Student: The target is beta-crystallin A2 from a teleost fish: MNPQQMEQMGQFRITVWEEENFQGKRCEFILECQNIMERGFRKIRSIKVENGPWVAYQFPGYRGYQYILERDRHQGEYRNYMEYSTQAHTNQVQSIRRIQH

The starting nanobody, numbered sequentially along its chain, is: QVQLVESGGGPVEAGGSLRLSCAASGRVSSRNLFAWFRQAPGKEREFLSVLIWSHDGASIADSVKGRFTMSRDPAKITVYLQMNGLKPEDTAVYYCAARPLGRILRPLRDETFDDWGQGTQVTVSS

A model of the two together, with the target as the first chain:
Amino acid sequence: MNPQQMEQMGQFRITVWEEENFQGKRCEFILECQNIMERGFRKIRSIKVENGPWVAYQFPGYRGYQYILERDRHQGEYRNYMEYSTQAHTNQVQSIRRIQH
Amino acid sequence: QVQLVESGGGPVEAGGSLRLSCAASGRVSSRNLFAWFRQAPGKEREFLSVLIWSHDGASIADSVKGRFTMSRDPAKITVYLQMNGLKPEDTAVYYCAARPLGRILRPLRDETFDDWGQGTQVTVSS
Repeated sequence: MNPQQMEQMGQFRITVWEEENFQGKRCEFILECQNIMERGFRKIRSIKVENGPWVAYQFPGYRGYQYILERDRHQGEYRNYMEYSTQAHTNQVQSIRRIQH
Repeated sequence: QVQLVESGGGPVEAGGSLRLSCAASGRVSSRNLFAWFRQAPGKEREFLSVLIWSHDGASIADSVKGRFTMSRDPAKITVYLQMNGLKPEDTAVYYCAARPLGRILRPLRDETFDDWGQGTQVTVSS
């Protein structure tokens, strides 16, 4: 890993919250989380990307539907889910990891 | 709107390799996501991989991780799907799709992508 890659890794951060609009329990990640329950989370409803990009996954173990997260606009803020589906477990995130080049 | 044209499909023997190309034109921006999907006969369209145009890395679905990789060539405005170790169950029509990056949590499902290519057939014989 060259010095520029190491510097970029040090900048990779993402913060997650259990409730919408950055409310409730929060946690930061640098690399990945295979199962949010290992950090005491039951759910993730809002996310802020400090530097990215990241992939969030519907189920533990990087499975199910994926979500791409980026600090492109609005300071990387994701305050809630899009209203695409009312089906249970469609709008959820249980694991997350950064996208590597 | 982004126009997408896939190529590179065809017959291939099991264990072989193919590289699919997706040439993009129109309003391609650094904020576009590009994805590969496939659809086998009688099955739902399956997500395979996604790439952010401005970023060199990709996320690959677990079902093909280790065998498939996704990349891009900015000079040709093209994304690629490199498929190695092909199996008969990889037989499908492969689609390239694009959508803009959003600012709310949107899953990577076929219904959330705006622009699609016509597809290219990959047939893997045993």

Tutor: All structures and binding changes here are computed predictions, with no measurement to confirm them.

Student: What does L101→N do in the binder's CDR3?

Tutor: This mutant is predicted to bind more tightly and becomes the baseline. Leucine rests against the target's I68 and E70. Asparagine still touches I68, but also hydrogen-bonds to its backbone and to E70. An amide probably suits this partly polar spot better, even though a few contacts elsewhere are lost.

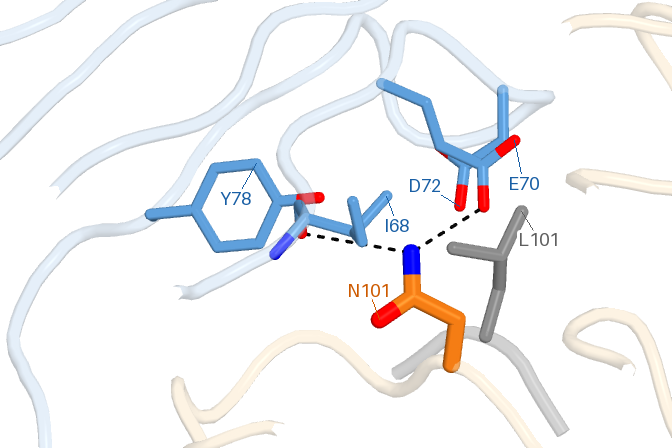
L101→N beside the target's I68, E70, D72 and Y78, with the old side chain gray, the new one orange and target residues blue. Here and below, any dashes link polar atoms that lie close in one sampled model; the text follows the consensus of the predictions, so the two can differ.

Student: What about D56→P/R109→P?

Tutor: Predicted affinity is far lower, so the baseline stays. No reliable complex emerges. In CDR2, D56 only grazes the target's H101, while R109 in CDR3 lies against the target's Y65 and hydrogen-bonds to it. Proline cannot replace that bond and restricts the backbone, so either loop may suffer.

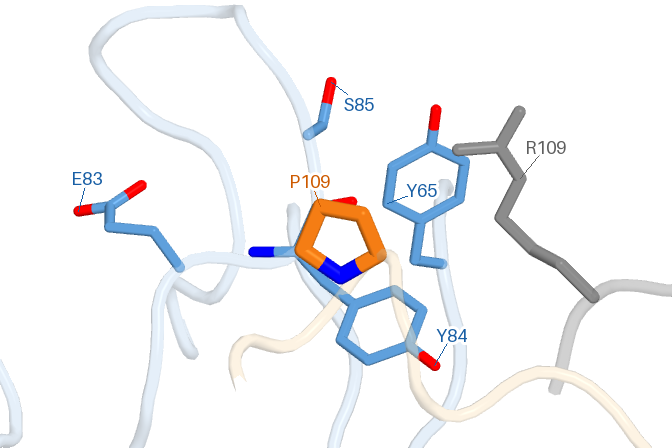
R109→P laid onto the earlier pose, with the target's Y65, E83, Y84 and S85.

Student: And I52→V/L105→V?

Tutor: The pair is predicted to be very harmful, and the binder's placement becomes uncertain. I52 in CDR2 covers the target's P53 and I68, while L105 in CDR3 nestles among the target's Y67, L69, Y78 and Y81. Shorter side chains may underfill these hydrophobic sites, though their effects can't be separated.

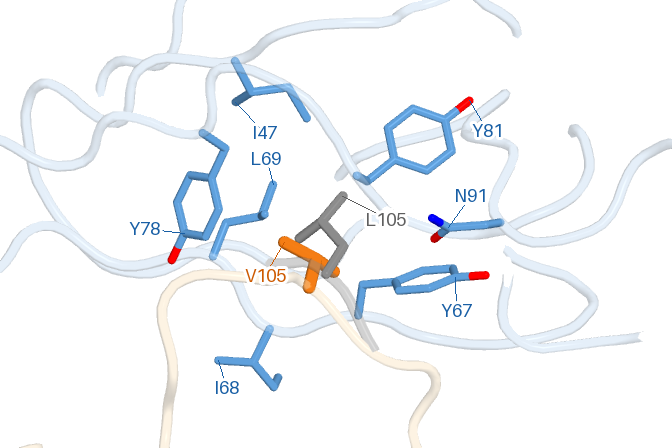
L105→V laid onto the earlier pose, amid target residues including Y67, L69, Y78 and Y81.

Student: How does N32→L/R103→G fare?

Tutor: Predicted binding is improved, and both changes join the baseline. In CDR1, position 32 gives up a hydrogen bond to the target's E70. In CDR3, R103 touches the target's H74 and bonds to the backbone of E77, whereas glycine bonds backbone to backbone with both E77 and R79. The binder's L105 also regains a backbone bond to the target's N80. Glycine plausibly lets the loop settle closer, but neither change is tested alone.

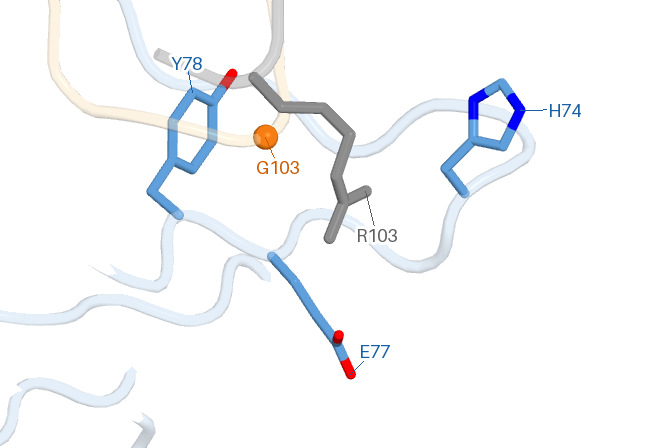
R103→G with the target's H74, E77 and Y78.

Student: What happens with L33→F/P107→L?

Tutor: This mutant is predicted to bind far more weakly and has no dependable pose. L33 in CDR1 normally meets the target's I68, and P107 in CDR3 sits against the target's Y65, Y67 and T90. Larger residues could crowd either site, and removing proline may loosen the loop.

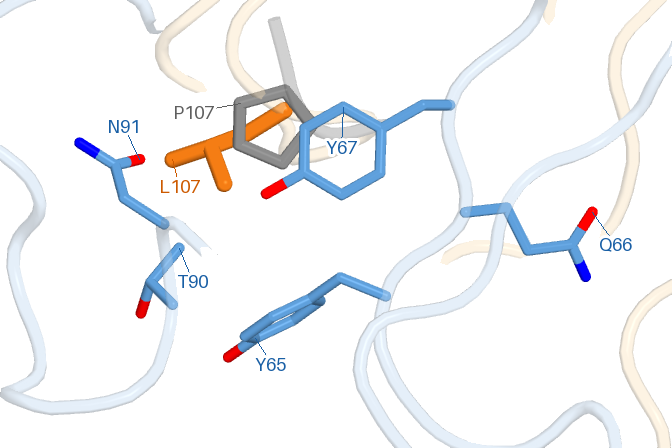
P107→L laid onto the earlier pose, near target residues including Y65, Y67 and T90.

Student: What does I104→G do in CDR3?

Tutor: It is predicted to be very harmful. Isoleucine leans on the target's N80 and M82, while glycine just brushes Y78 and M82. The binder's N101 and G103 also lose hydrogen bonds to the target, which suggests that this side chain steadies the surrounding loop.

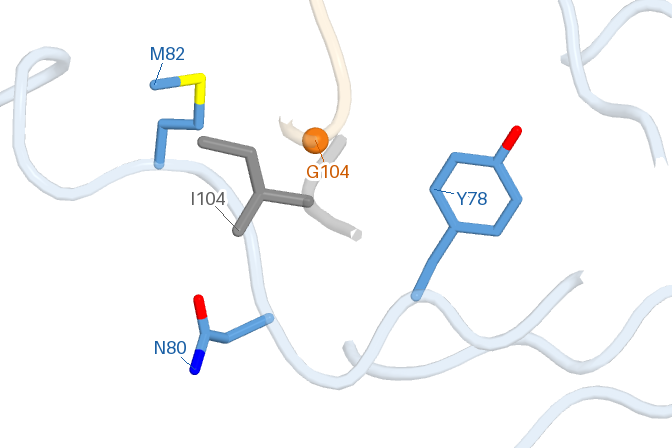
I104→G with the target's Y78, N80 and M82.

Student: And the combination G102→D/I104→G?

Tutor: Predicted affinity is far lower here too, and the binder moves. Position 102 trades faint contact with the target's E77 and Y78 for faint contact with R73. G104 finds a backbone bond to the target's I68, but the binder's L33, V50 and N101 lose their contacts with that residue. The aspartate offers no apparent rescue.

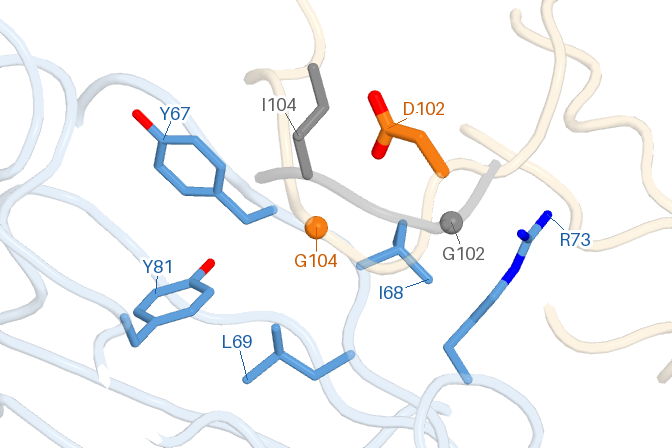
G102→D/I104→G with the old binder laid onto the new pose, near target residues including I68, R73 and Y81.

Student: What about P107→I by itself?

Tutor: Predicted binding is greatly reduced. Isoleucine still meets the target's Y65 and Y67 and loses only T90, which hardly explains so large an effect. My inference is that proline's ring holds CDR3 in a shape that fits the target.

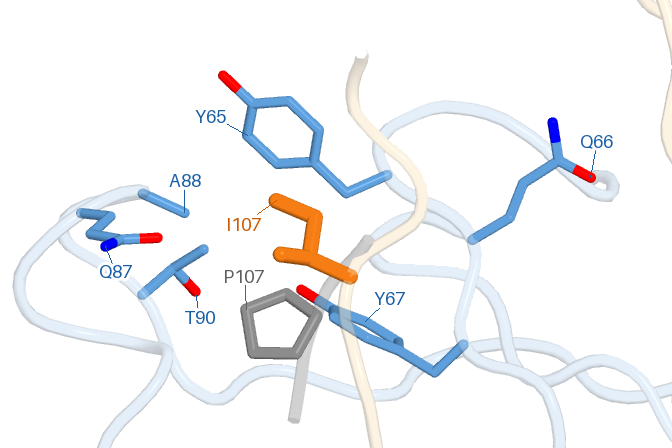
P107→I among target residues including Y65, Y67 and T90.

Student: How does R31→N fare in CDR1?

Tutor: The mutant is predicted to bind more weakly. Arginine forms a salt bridge with the target's D72 and a hydrogen bond with H74. Asparagine, shorter and neutral, only skims E70 and D72. This acidic patch seems to favor a long, positive side chain.

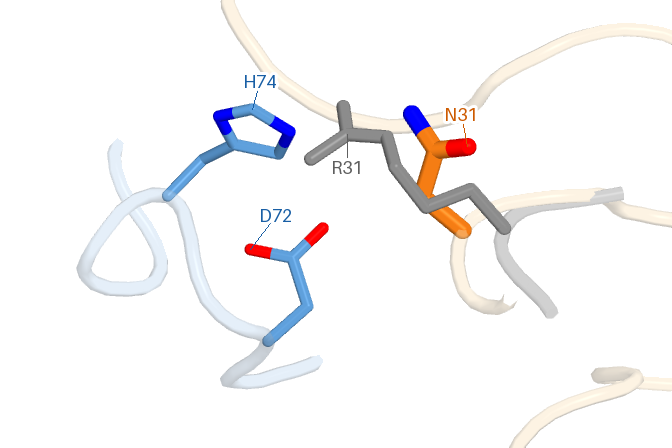
R31→N with the target's D72 and H74.

Student: What does I104→V do?

Tutor: Predicted binding is essentially unchanged, and the baseline keeps isoleucine. Valine preserves the contacts with the target's N80 and M82. Set beside glycine, this suggests that a branched hydrophobic side chain matters here, while isoleucine's extra carbon is dispensable.

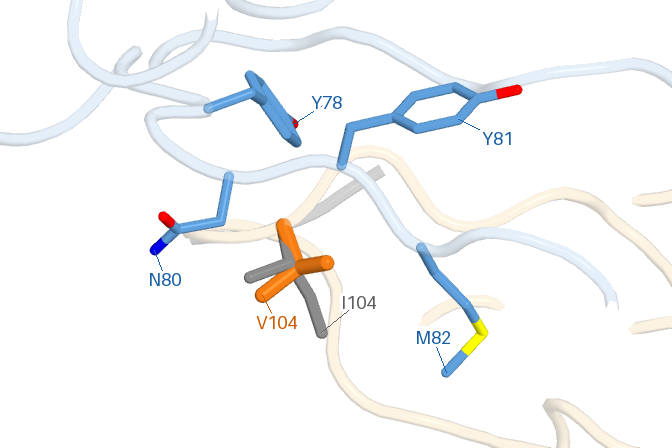
I104→V with the target's Y78, N80, Y81 and M82.

Student: And L33→K/L108→I?

Tutor: Together they are predicted to be very harmful. The binder shifts, and neither new residue keeps a stable contact. Both leucines normally touch the target's I68, and L108 in CDR3 also lies against Q66 and pairs with its backbone. A charged lysine beside hydrophobic I68 is a plausible cause, but the isoleucine may contribute.

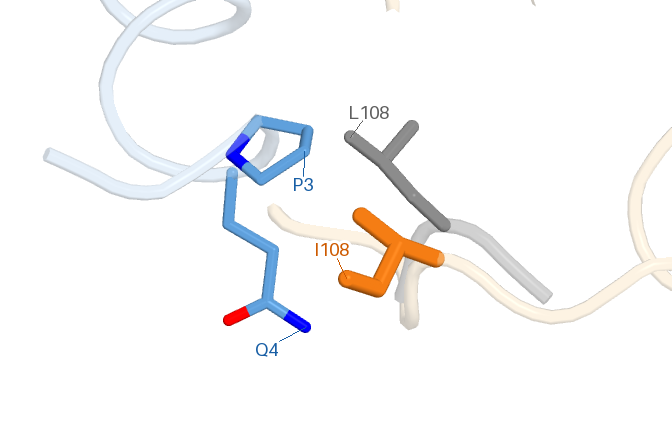
L108→I with the old binder laid onto the new pose, near the target's P3 and Q4.

Student: What about L105→H/T112→F, both in CDR3?

Tutor: Predicted affinity is lower. L105 contacts the target's I47, Y67, Y78, N80 and Y81, with backbone bonds to N80 and M82. The binder reorients, and histidine retains only Y81, while position 112 loses the target's M82. A polar ring probably suits the leucine's pocket poorly, though phenylalanine's share is unknown.

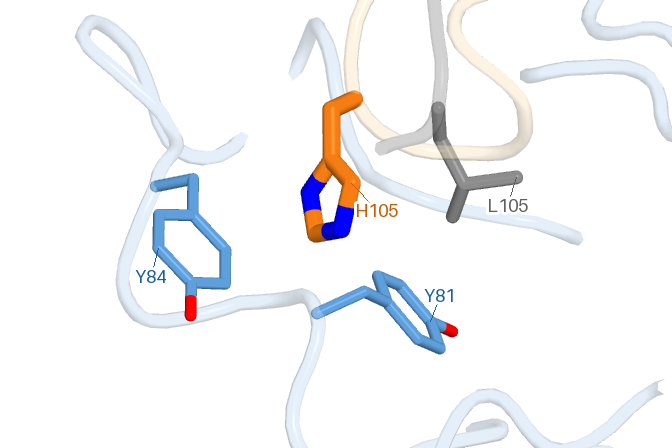
L105→H with the old binder laid onto the new pose, near the target's Y81 and Y84.

Student: How does P107→L/L108→I turn out?

Tutor: Predicted binding is sharply reduced, with no trustworthy arrangement to inspect. These neighbors normally run along the target's strand around Y65 to I68. Losing proline while adding a branch next to the backbone may disturb their pairing with the target's Q66.

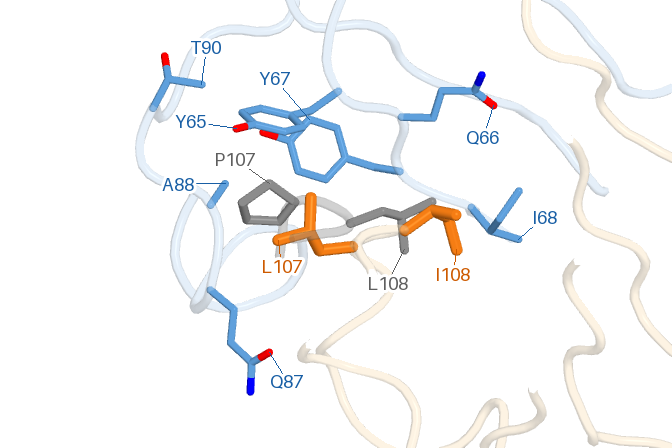
P107→L/L108→I with target residues including Y65, Q66, Y67 and I68.

Student: And I52→M/L108→T?

Tutor: This mutant is predicted to bind much more weakly, and its position is unresolved. Both original residues touch the target's I68, with I52 also covering P53. Flexible methionine and polar threonine may each cover that hydrophobic patch less well.

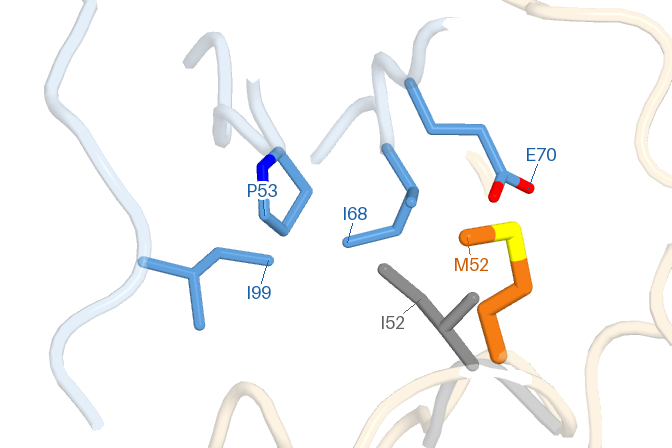
I52→M laid onto the earlier pose, with the target's P53, I68, E70 and I99.

Student: What does S54→T/G103→A do?

Tutor: Predicted affinity is far lower. Position 54 in CDR2 loses only a slight touch on the target's E70. Alanine at 103 meets the target's H74 but lacks glycine's backbone bonds to E77 and R79. Even a methyl group may obstruct that close approach, although the threonine could also matter.

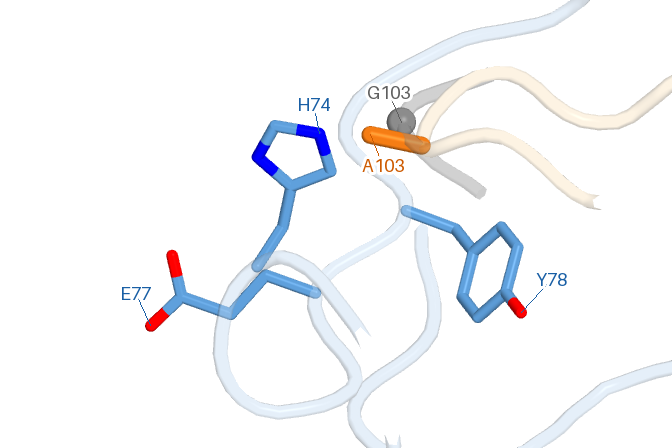
G103→A with the target's H74, E77 and Y78.

Student: What about I104→G/L108→V?

Tutor: The combination is predicted to be very harmful. Valine keeps leucine's contacts with the target's Q66 and I68, including the backbone bond. G104 loses the target's N80 and M82, and the binder's G103 loses its backbone bonds. Since I104→G alone has a similarly large effect, it is the likelier cause.

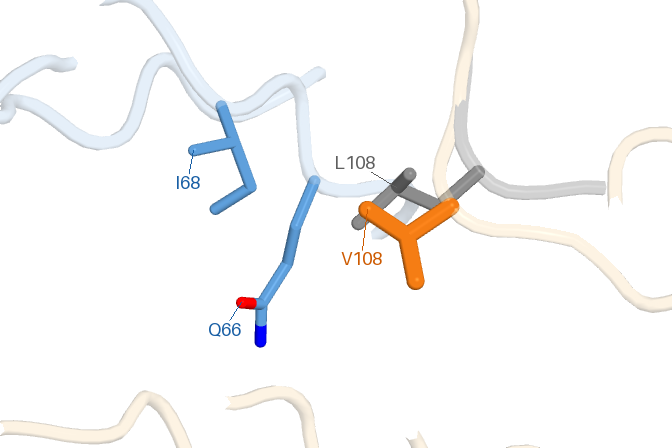
L108→V with the target's Q66 and I68.

Student: And S30→D/L108→V?

Tutor: This pair is predicted to be helpful and enters the baseline. In CDR1, serine has no lasting contact, and aspartate merely grazes the target's E70. Valine keeps the backbone bond and contact with the target's Q66 but lets go of I68, while the binder's I52 gains contact with E70. These small differences don't clearly explain the gain or show which change supplies it.

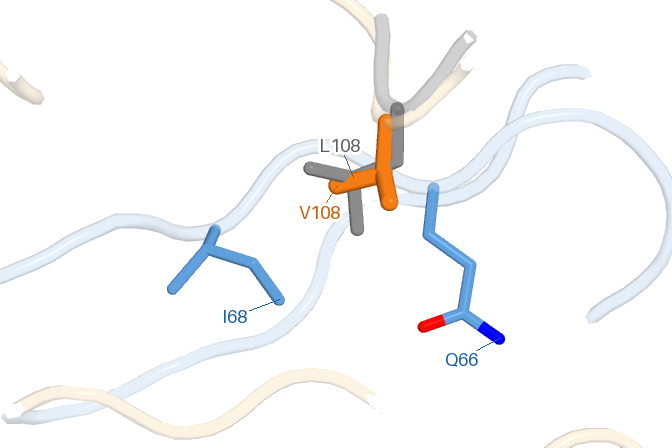
L108→V beside the target's Q66 and I68.

Student: How does L105→I/R106→N fare in CDR3?

Tutor: Predicted binding is greatly reduced, and no convincing complex forms. L105 normally sits among the target's Y67, Y78 and Y81, and R106 lies against the target's M82. Isoleucine's different branching may fit the pocket badly, or asparagine may be too short to cover the methionine.

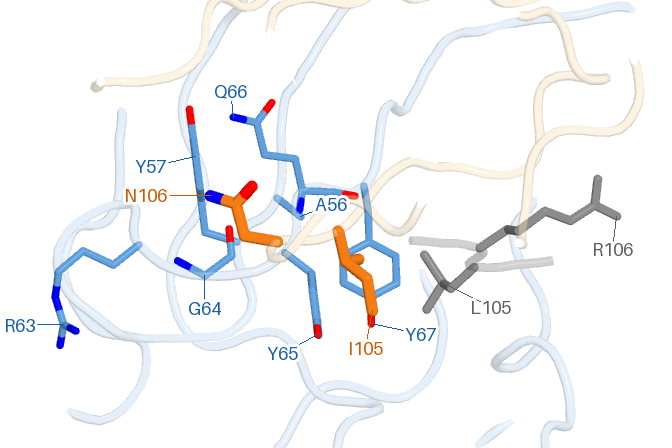
L105→I/R106→N laid onto the earlier pose, near target residues including Y57, Y65, Q66 and Y67.

Student: What happens with I52→Q/P107→I?

Tutor: The mutant is predicted to bind far more weakly and lacks a credible pose. I52 contacts the target's P53, I68, E70 and I99, a mostly hydrophobic site for a polar glutamine. However, P107→I, beside the target's Y65 and Y67, is already very damaging alone in the predictions, so glutamine's effect remains uncertain.

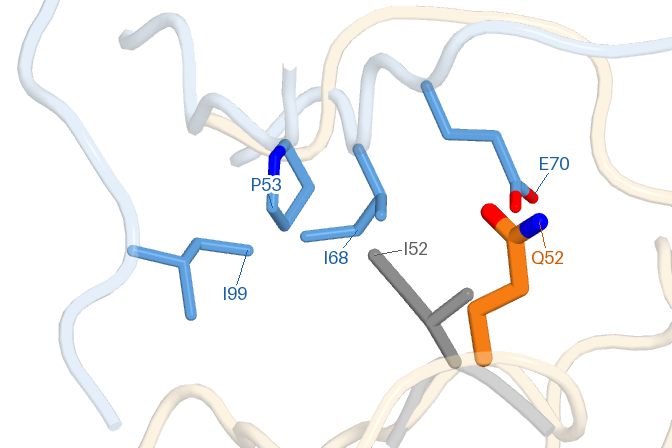
I52→Q laid onto the earlier pose, with the target's P53, I68, E70 and I99.

Student: Which design comes out best overall?

Tutor: The one carrying S30→D/N32→L/L101→N/R103→G/L108→V. Its predicted affinity is far higher than at the start, and its interface is modelled with confidence.

Its sequence is: QVQLVESGGGPVEAGGSLRLSCAASGRVSDRLLFAWFRQAPGKEREFLSVLIWSHDGASIADSVKGRFTMSRDPAKITVYLQMNGLKPEDTAVYYCAARPNGGILRPVRDETFDDWGQGTQVTVSS

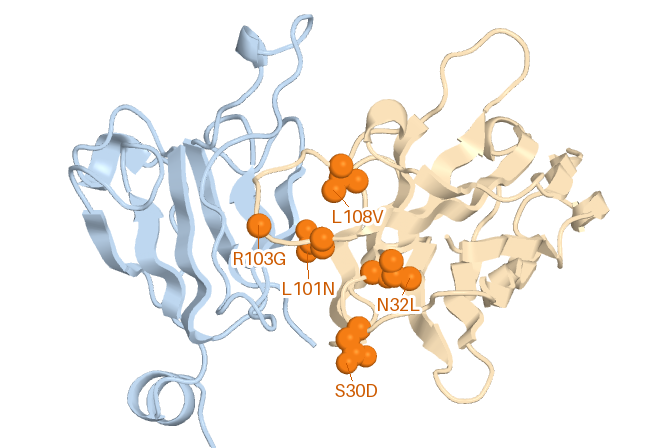
The whole final complex, with the target pale blue, the binder pale orange and side chains that differ from the start as orange spheres.

Student: So what does this target want from a binder?

Tutor: The predictions favor a CDR3 that pairs its backbone with the target's, using binder positions 103 and 105 along the target's E77 to M82, and 108 at Q66. Single changes support asparagine at 101 for hydrogen bonds to the target's I68 and E70, isoleucine or valine at 104 against M82, and proline at 107 beside Y65 and Y67. In CDR1, they support arginine at 31 opposite the target's D72.

Paired changes give less certain guidance. They favor glycine at 103, leucine at 105 among the target's tyrosines, valine or leucine at 108, and keeping the binder's R106 and R109. They also favor the binder's hydrophobic L33 and I52 over the target's I68.

The predictions argue against stripping the side chain from 104, replacing the proline at 107 or swapping the arginine at 31 for a short neutral residue. More tentatively, avoid bulk at 103, a different shape at 105 and charge at 33.